Biochemist: A proline set in a strand, between a leucine and a valine, marks this site on a CheW-like domain-containing protein from Desulfuromonadales.

The target sequence is: MEQLLTFCLGGELYGLEIAHIQEVVEAPPLYTIPRAPAAMPGALNFHGSILPVLDLAAFLDFAPGKRDARVLVLSPAVAHLALAVTALRGVVPFAPESLLPTREEQTRESCIRAVLTQGREMINLLDLKTLLGRLESL

The starting 90-residue minibinder is: NVMRRVDAIVEDFERKAAATGGDPEAIRRLQREHGERILAIIENERDPRILFRIIRRTAPIFRNPEMAQALIDFLESAPRRAEEEERRNQ

The predicted pose of the binder on its target:
């Protein structure tokens, strides 16, 4: 059984496989990138690595709102990047066969590769490949 | 294109770092040499989206205390430099 770290972006519930997250950092100080948009609040010093932070809600065009003080540092095998979210929720187990995949066109637009229903909640599984591709085209 | 120049520097660093067999002193020397080239590019780059991409792309080069501090110093001085540029352009 694999695990998702769940979090909110705006009013929507999202998840990311724990395997892609190296660490959750509590309220790190950020170094501002000059003239950066809301989606780019700055960079953090993570154990001697300078990693830029992407505010996912702002990047995916959710309305302005809260930002959780915790930051999700991605595994370096995935990217040298950290993610900020509206609110962290918790860790939930899932079976990969229970995912309802989205169509590729929808994935490209939304950065959601699948949906998982757990009880009364609907969790959008973030597609890191698509997210990183959009960052490379900025 | 700035990202093409950055990519070439990073690729050269990765090739040379692999050739060291992981020797920490040799890697630190490469990080300094390549990092100074990246900092010169960053100093002249005004687009924050491009700066974001450069910081992400070059993370392995800046993974040592000296280079990390140099990048931090650049980021901390940037608001003052932007204000000075605006005054000069007035």
């Amino acid at each position: 059984m694999e695990q998702l770290l769940t979090f909110c972006l705006g009013g929507e519930l999202y998840g990311l496989e724990i395997a892609h997250i190296q660490e959750v950092v509590e309220a790190p100080p950020l170094y501002t990138i000059p003239r950066a948009p809301a989606a780019m609040p700055g960079a953090l010093n993570f154990h001697g690595s300078i990693l830029p932070v992407l505010d996912l809600a702002a990047f995916l065009d959710f309305a302005p709102g809260k930002r959780d003080a915790r930051v999700l540092v991605l595994s370096p095998a995935v990217a040298h990047l950290a993610l900020a979210v509206t609110a962290l929720r918790g860790v939930v187990p899932f079976a990969p066969e229970s995912l309802l995949p989205t169509r590729e066109e929808q994935t490209r637009e939304s950065c959601i590769r699948a949906v998982l229903t757990q009880g009364r909640e609907m969790i959008n599984l973030l597609d890191l490949k698509t997210l990183l591709g959009r960052l490379e085209s900025l | 294109n700035v990202m093409r120049r950055v990519d070439a520097i990073v690729e050269d660093f990765e090739r040379k770092a692999a050739a060291t067999g992981g020797d920490p002193e040799a890697i630190r020397r490469l990080q300094r040499e390549h990092g100074e080239r990246i900092l010169a590019i960053i100093e002249n780059e005004r687009d924050p989206r491009i700066l974001f991409r450069i910081i992400r792309r070059t993370a392995p080069i800046f993974r040592n205390p000296e280079m990390a501090q140099a990048l931090i110093d650049f980021l901390e001085s940037a608001p003052r430099r932007a204000e000075e540029e605006e005054r000069r352009n007035q």

Structural biologist: All the structures and binding effects here come from computation, not measurement. Each binder mutant is compared with the parent sequence, the best design so far.

Biochemist: What does R56G do in helix 3?

Structural biologist: Predicted binding is stronger. Arg56 lies against the target's Pro52, His80 and Leu81 and forms a salt bridge with Glu136, whereas glycine only grazes Pro52 and His80. Those losses don't explain the gain, though a bulky side chain may fit awkwardly here. Gly56 is carried forward.

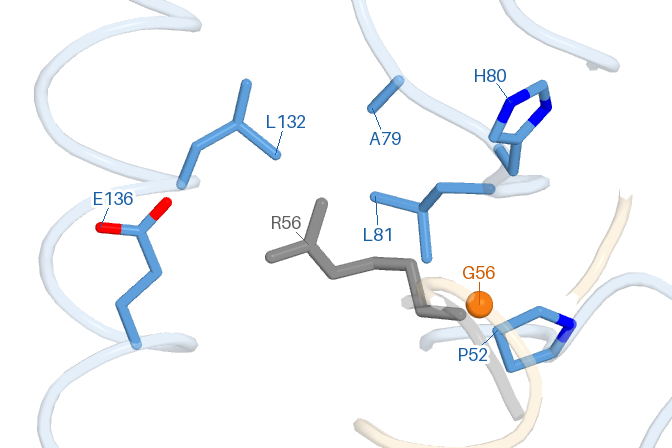
R56G is shown with the old side chain in gray, the new residue in orange and target residues, including Pro52, His80 and Glu136, in blue. These views use one predicted model apiece and draw its polar contacts as dashes; only those that persist from model to model count as bonds in the text.

Biochemist: And R49D, earlier in that helix?

Structural biologist: It is predicted to be neutral. Aspartate rests on the target's Met40 and Leu138 as arginine does, so charge seems unimportant there. The binder's Arg46 also comes near the like-charged target Arg35. Arg49 stays.

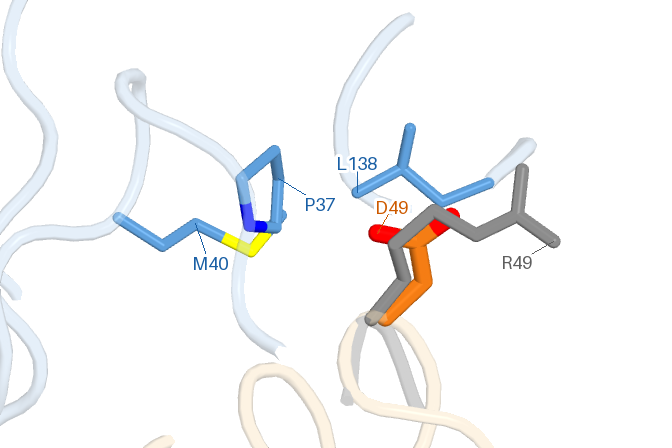
R49D is shown beside target Pro37, Met40 and Leu138.

Biochemist: How does F62D fare?

Structural biologist: It ranks far lower and is dropped. Phe62 only brushes target Gly48, and aspartate brushes Ser49, while the binder's Arg63 loses its hydrogen bond to Ser49. The ring may support the end of helix 3 in a way a small charged group cannot.

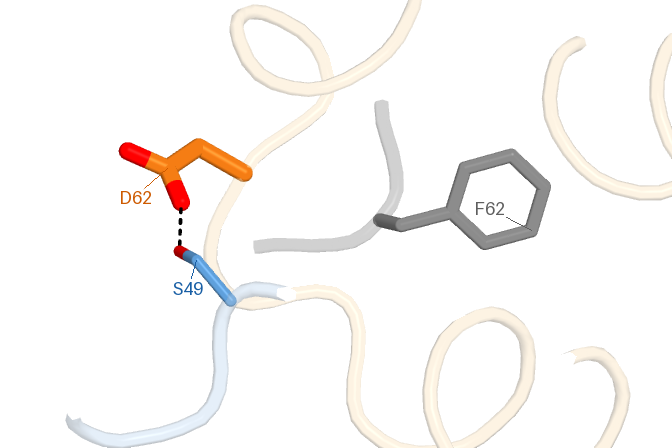
F62D is shown near target Ser49, with the old binder laid onto the new pose.

Biochemist: What about A68I, in helix 4?

Structural biologist: This mutation is predicted to impair binding, so Ala68 stays. Alanine sits against target Ile50, and isoleucine reaches Gly48 as well. Despite the added contact, its rigid, branched shape may suit this spot poorly.

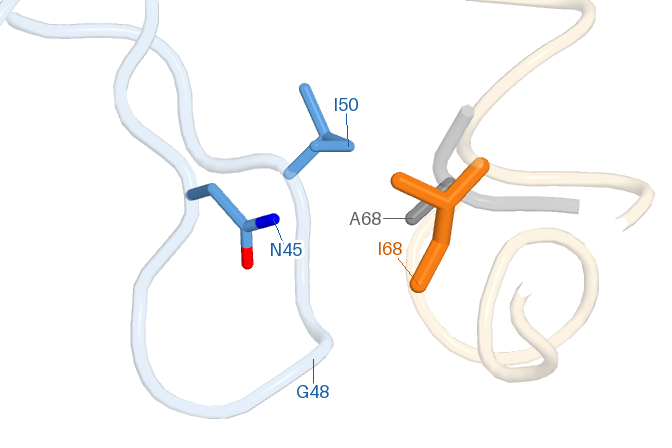
A68I appears with target Asn45, Gly48 and Ile50.

Biochemist: What happens with F52I?

Structural biologist: Predicted binding is much weaker. From helix 3, Phe52 fills a hydrophobic pocket formed by the target's Ile33, Met40, Pro52, Val53, Leu54, Leu81 and Leu135. The mutant cannot be placed reliably on the target, perhaps because isoleucine lacks the ring's reach. Phe52 remains.

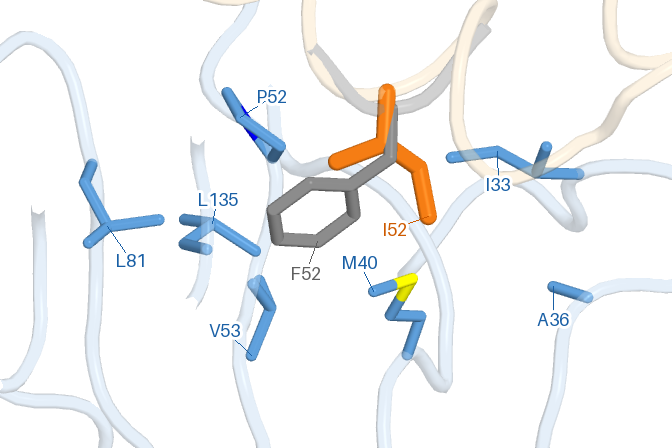
F52I is drawn among target residues including Ile33, Met40, Pro52 and Leu135.

Biochemist: And E25D, in helix 2?

Structural biologist: It ranks about level with the parent sequence, which stands. Neither acidic side chain makes lasting contact with the target.

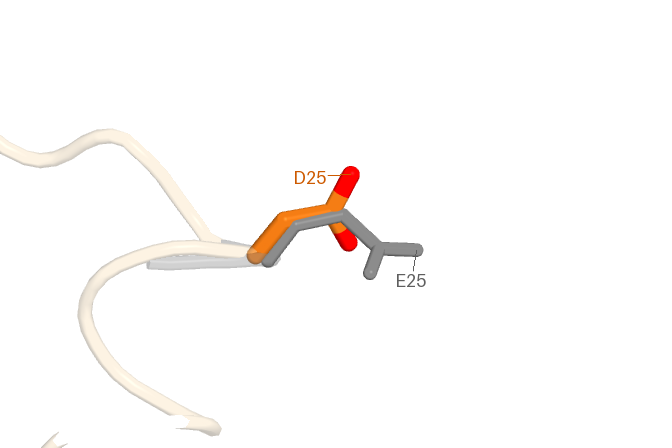
E25D is shown with no target residue close enough to draw.

Biochemist: What does P79T do?

Structural biologist: It is predicted to improve binding. Pro79, in helix 4, only skims target Pro34, but threonine settles against Thr32 and hydrogen-bonds to its backbone. The binder's Leu51 and Ala82 gain contacts with target Pro34 and Arg35, respectively, although binder Arg46 nears that arginine's like charge. The new bond may help, as may removing a proline from a helix. Thr79 joins Gly56 in the parent sequence.

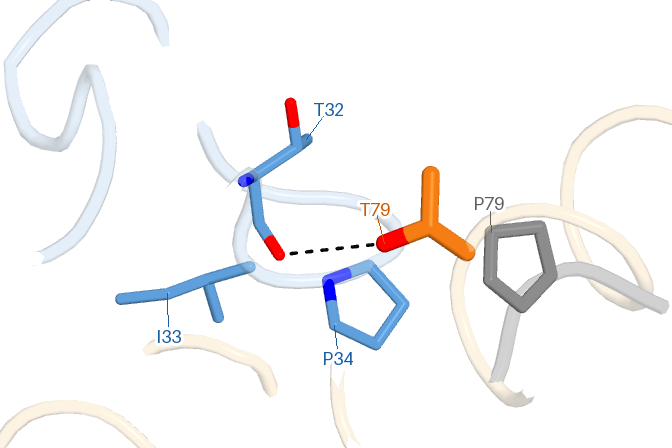
P79T appears beside target Thr32, Ile33 and Pro34.

Biochemist: How about I55N, in helix 3?

Structural biologist: That is predicted to be strongly deleterious. Ile55 covers the target's Ile33, Ile50 and Pro52; asparagine keeps only Pro52 and hydrogen-bonds to the His80 backbone. The binder's Arg49, Leu51 and Phe52 also lose touch with target Met40, Pro34 and Ile33, respectively. An amide in this nonpolar patch probably unsettles the surrounding packing. Ile55 stays.

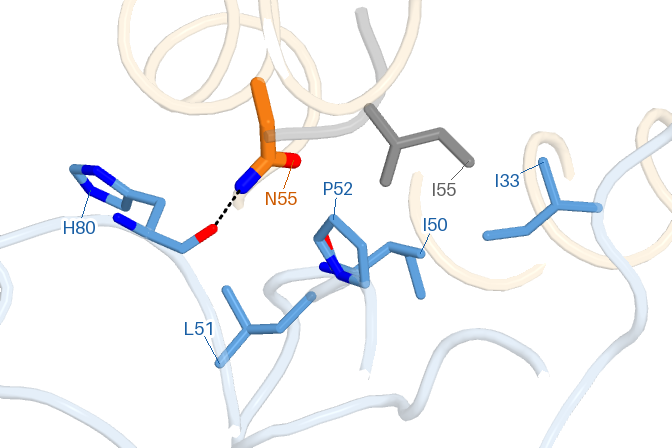
I55N is shown with target Ile33, Ile50, Pro52 and His80.

Biochemist: What of the loop mutation R63H?

Structural biologist: Predicted binding is essentially unchanged. Arg63 touches and hydrogen-bonds to target Ser49. Histidine does too, adding contact with Gly48 and bonds to both residues' backbones. These bring no evident benefit, so Arg63 remains.

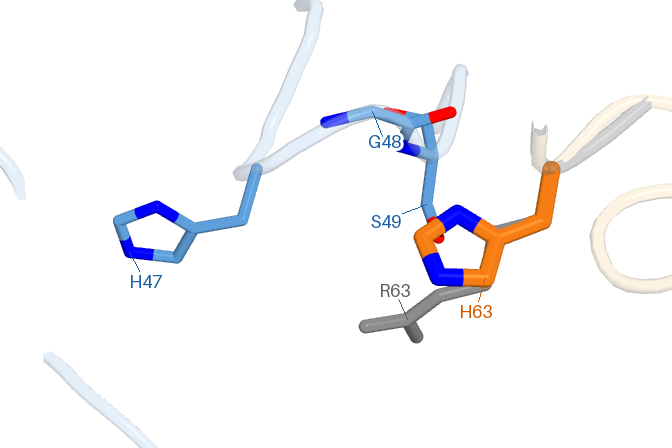
R63H is drawn beside target His47, Gly48 and Ser49.

Biochemist: And I55T?

Structural biologist: It is predicted to be neutral and isn't adopted. Threonine gives up target Ile33 but holds Ile50 and Pro52. Branched like isoleucine, it suggests that some polarity is tolerable if the shape fits.

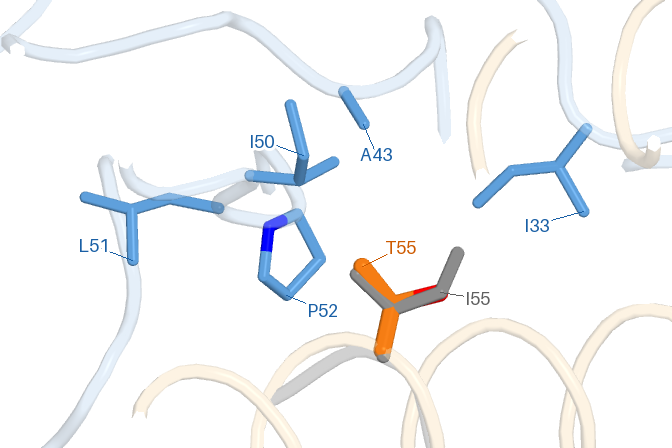
I55T appears with target Ile33, Ile50 and Pro52.

Biochemist: How does I55L compare?

Structural biologist: The mutant ranks about the same, leaving Ile55 in place. Leucine keeps target Ile33 and Pro52 while losing Ile50, so this patch seems to accept more than one packing arrangement.

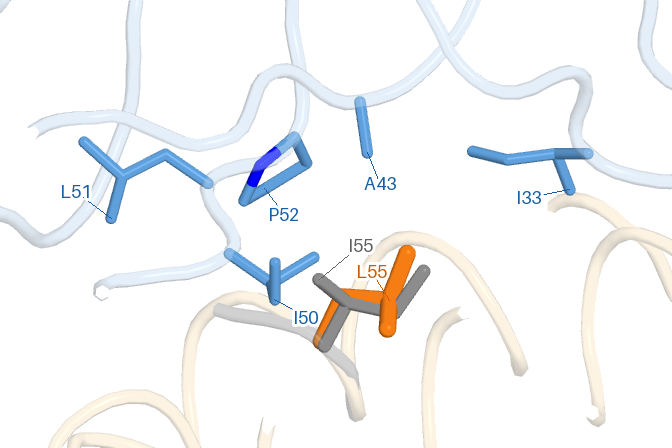
I55L is shown against target Ile33, Ile50 and Pro52.

Biochemist: What about A78Q, in helix 4?

Structural biologist: Predicted binding holds steady. Alanine and glutamine both lean on target Pro34, and the longer side chain finds no new partner. Ala78 stays.

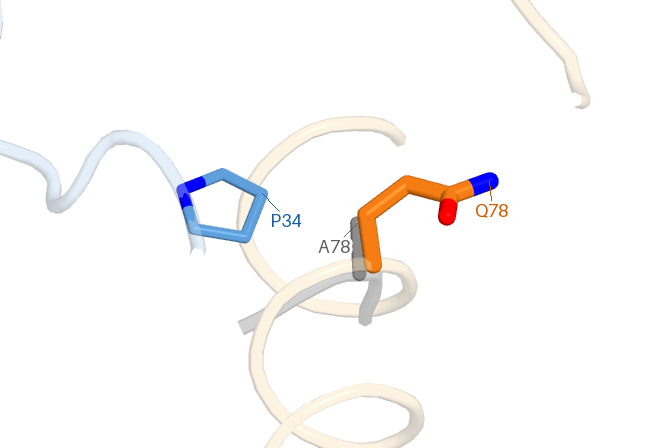
A78Q is drawn next to target Pro34.

Biochemist: What does R63Q do?

Structural biologist: It ranks alongside the parent sequence and isn't kept. Glutamine preserves both the contact and the hydrogen bond with target Ser49, suggesting that the positive charge is dispensable.

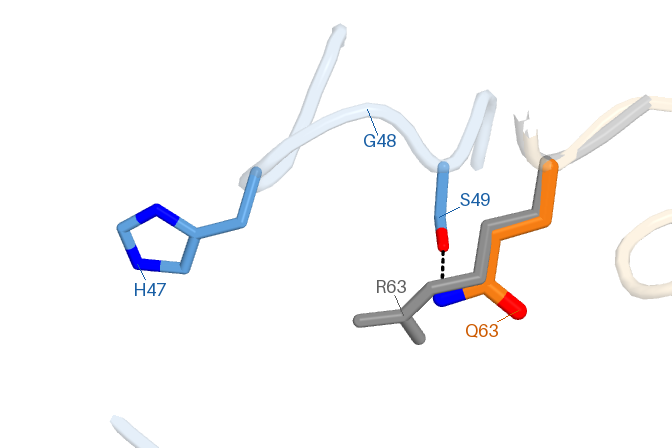
R63Q appears near target His47, Gly48 and Ser49.

Biochemist: And R49H?

Structural biologist: The predicted effect is neutral, so Arg49 remains. Histidine meets the same target Met40 and Leu138, and binder Ile55 picks up target Leu51. As with aspartate, quite different chemistry seems able to supply this contact.

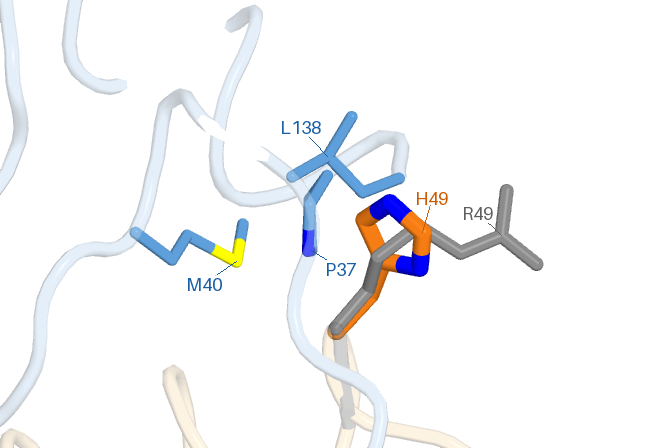
R49H is shown with target Pro37, Met40 and Leu138.

Biochemist: How does E76I fare in helix 4?

Structural biologist: It makes little difference to predicted binding. Glu76 only grazes target Tyr31, and isoleucine, though hydrophobic, finds no stable contact with the ring. Glu76 stays.

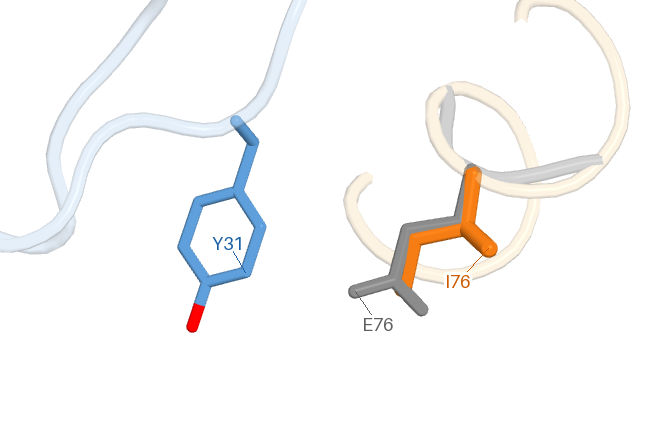
E76I is drawn near target Tyr31.

Biochemist: What happens with P48I?

Structural biologist: It is predicted to impair binding severely. Pro48, at the start of helix 3, nestles against the target loop at Arg35, Ala36 and Pro37. Isoleucine trades Arg35 for Ile33, while binder Phe52 loses Ile33 and binder Arg53 loses its hydrogen bond to the target's Leu138 backbone. The larger side chain may shift how the helix sits. Pro48 is retained.

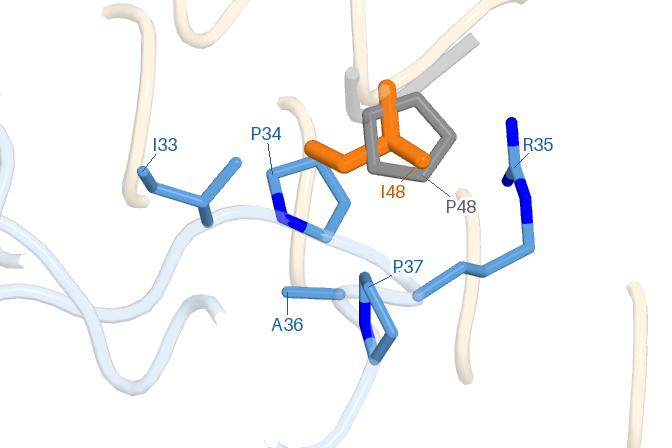
P48I appears along the target loop from Ile33 to Pro37.

Biochemist: And I72V, in helix 4?

Structural biologist: The ranking hardly moves, and Ile72 stays. Isoleucine spans target Tyr31 and Ile50, while the shorter valine reaches only Tyr31, which apparently suffices.

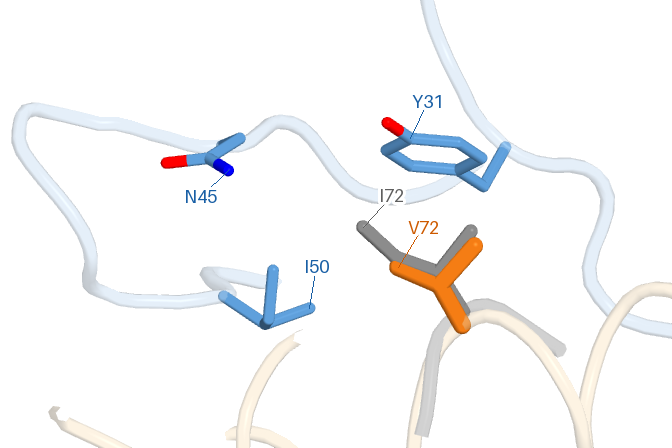
I72V is shown with target Tyr31, Asn45 and Ile50.

Biochemist: What does A68N do?

Structural biologist: It is predicted to be neutral, so Ala68 remains. Asparagine keeps the contact with target Ile50 and adds hydrogen bonds to Asn45 and the Gly48 backbone. Size alone therefore seems unlikely to explain isoleucine's lower rank here; shape or polarity may matter more.

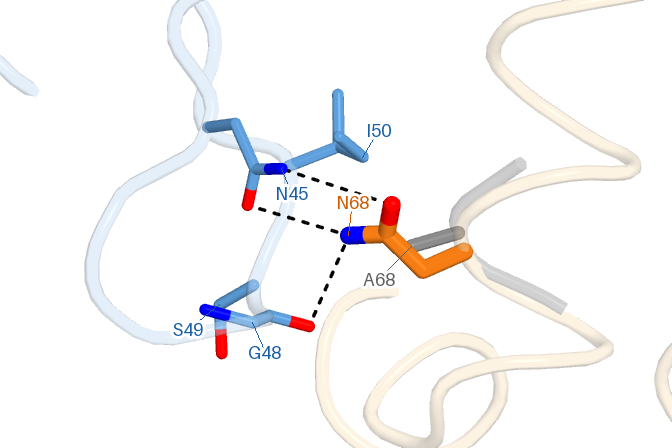
A68N is drawn beside target Asn45, Gly48 and Ile50.

Biochemist: Which design ranks highest overall?

Structural biologist: The one carrying R56G and P79T. Its predicted binding is much stronger than the starting design's, and its interface is modelled with confidence.

Its sequence is: NVMRRVDAIVEDFERKAAATGGDPEAIRRLQREHGERILAIIENERDPRILFRIIGRTAPIFRNPEMAQALIDFLESATRRAEEEERRNQ

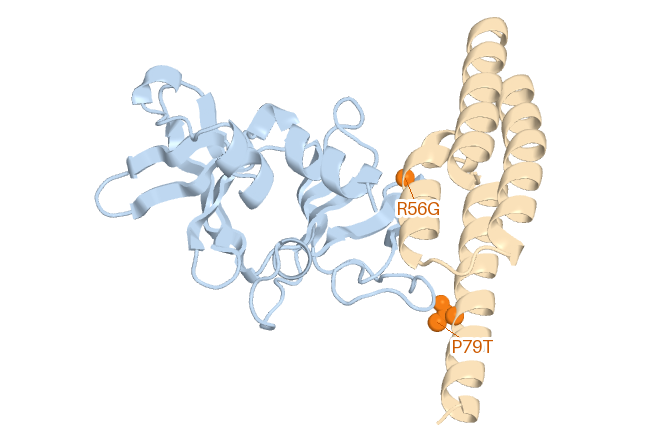
The final complex shows the target in pale blue and the binder in pale orange, with the R56G and P79T positions as orange spheres.

Biochemist: So what does this target want from a binder?

Structural biologist: The predictions favor a helix 3 with aromatic Phe52 in the hydrophobic pocket, compact Pro48 against the target loop, and isoleucine, leucine or threonine at 55 over target Pro52. They prefer glycine to arginine at binder position 56, and threonine to proline at 79, where it bonds to the target's Thr32 backbone. They also favor keeping Phe62, despite its scant contact.

Binder positions 49, 72, 76 and 78 tolerate the substitutions tried, and 63 accepts other hydrogen-bonding partners for target Ser49. The changes to avoid, by these predictions, are isoleucine at 48, 52 or 68, asparagine at 55 and aspartate at 62.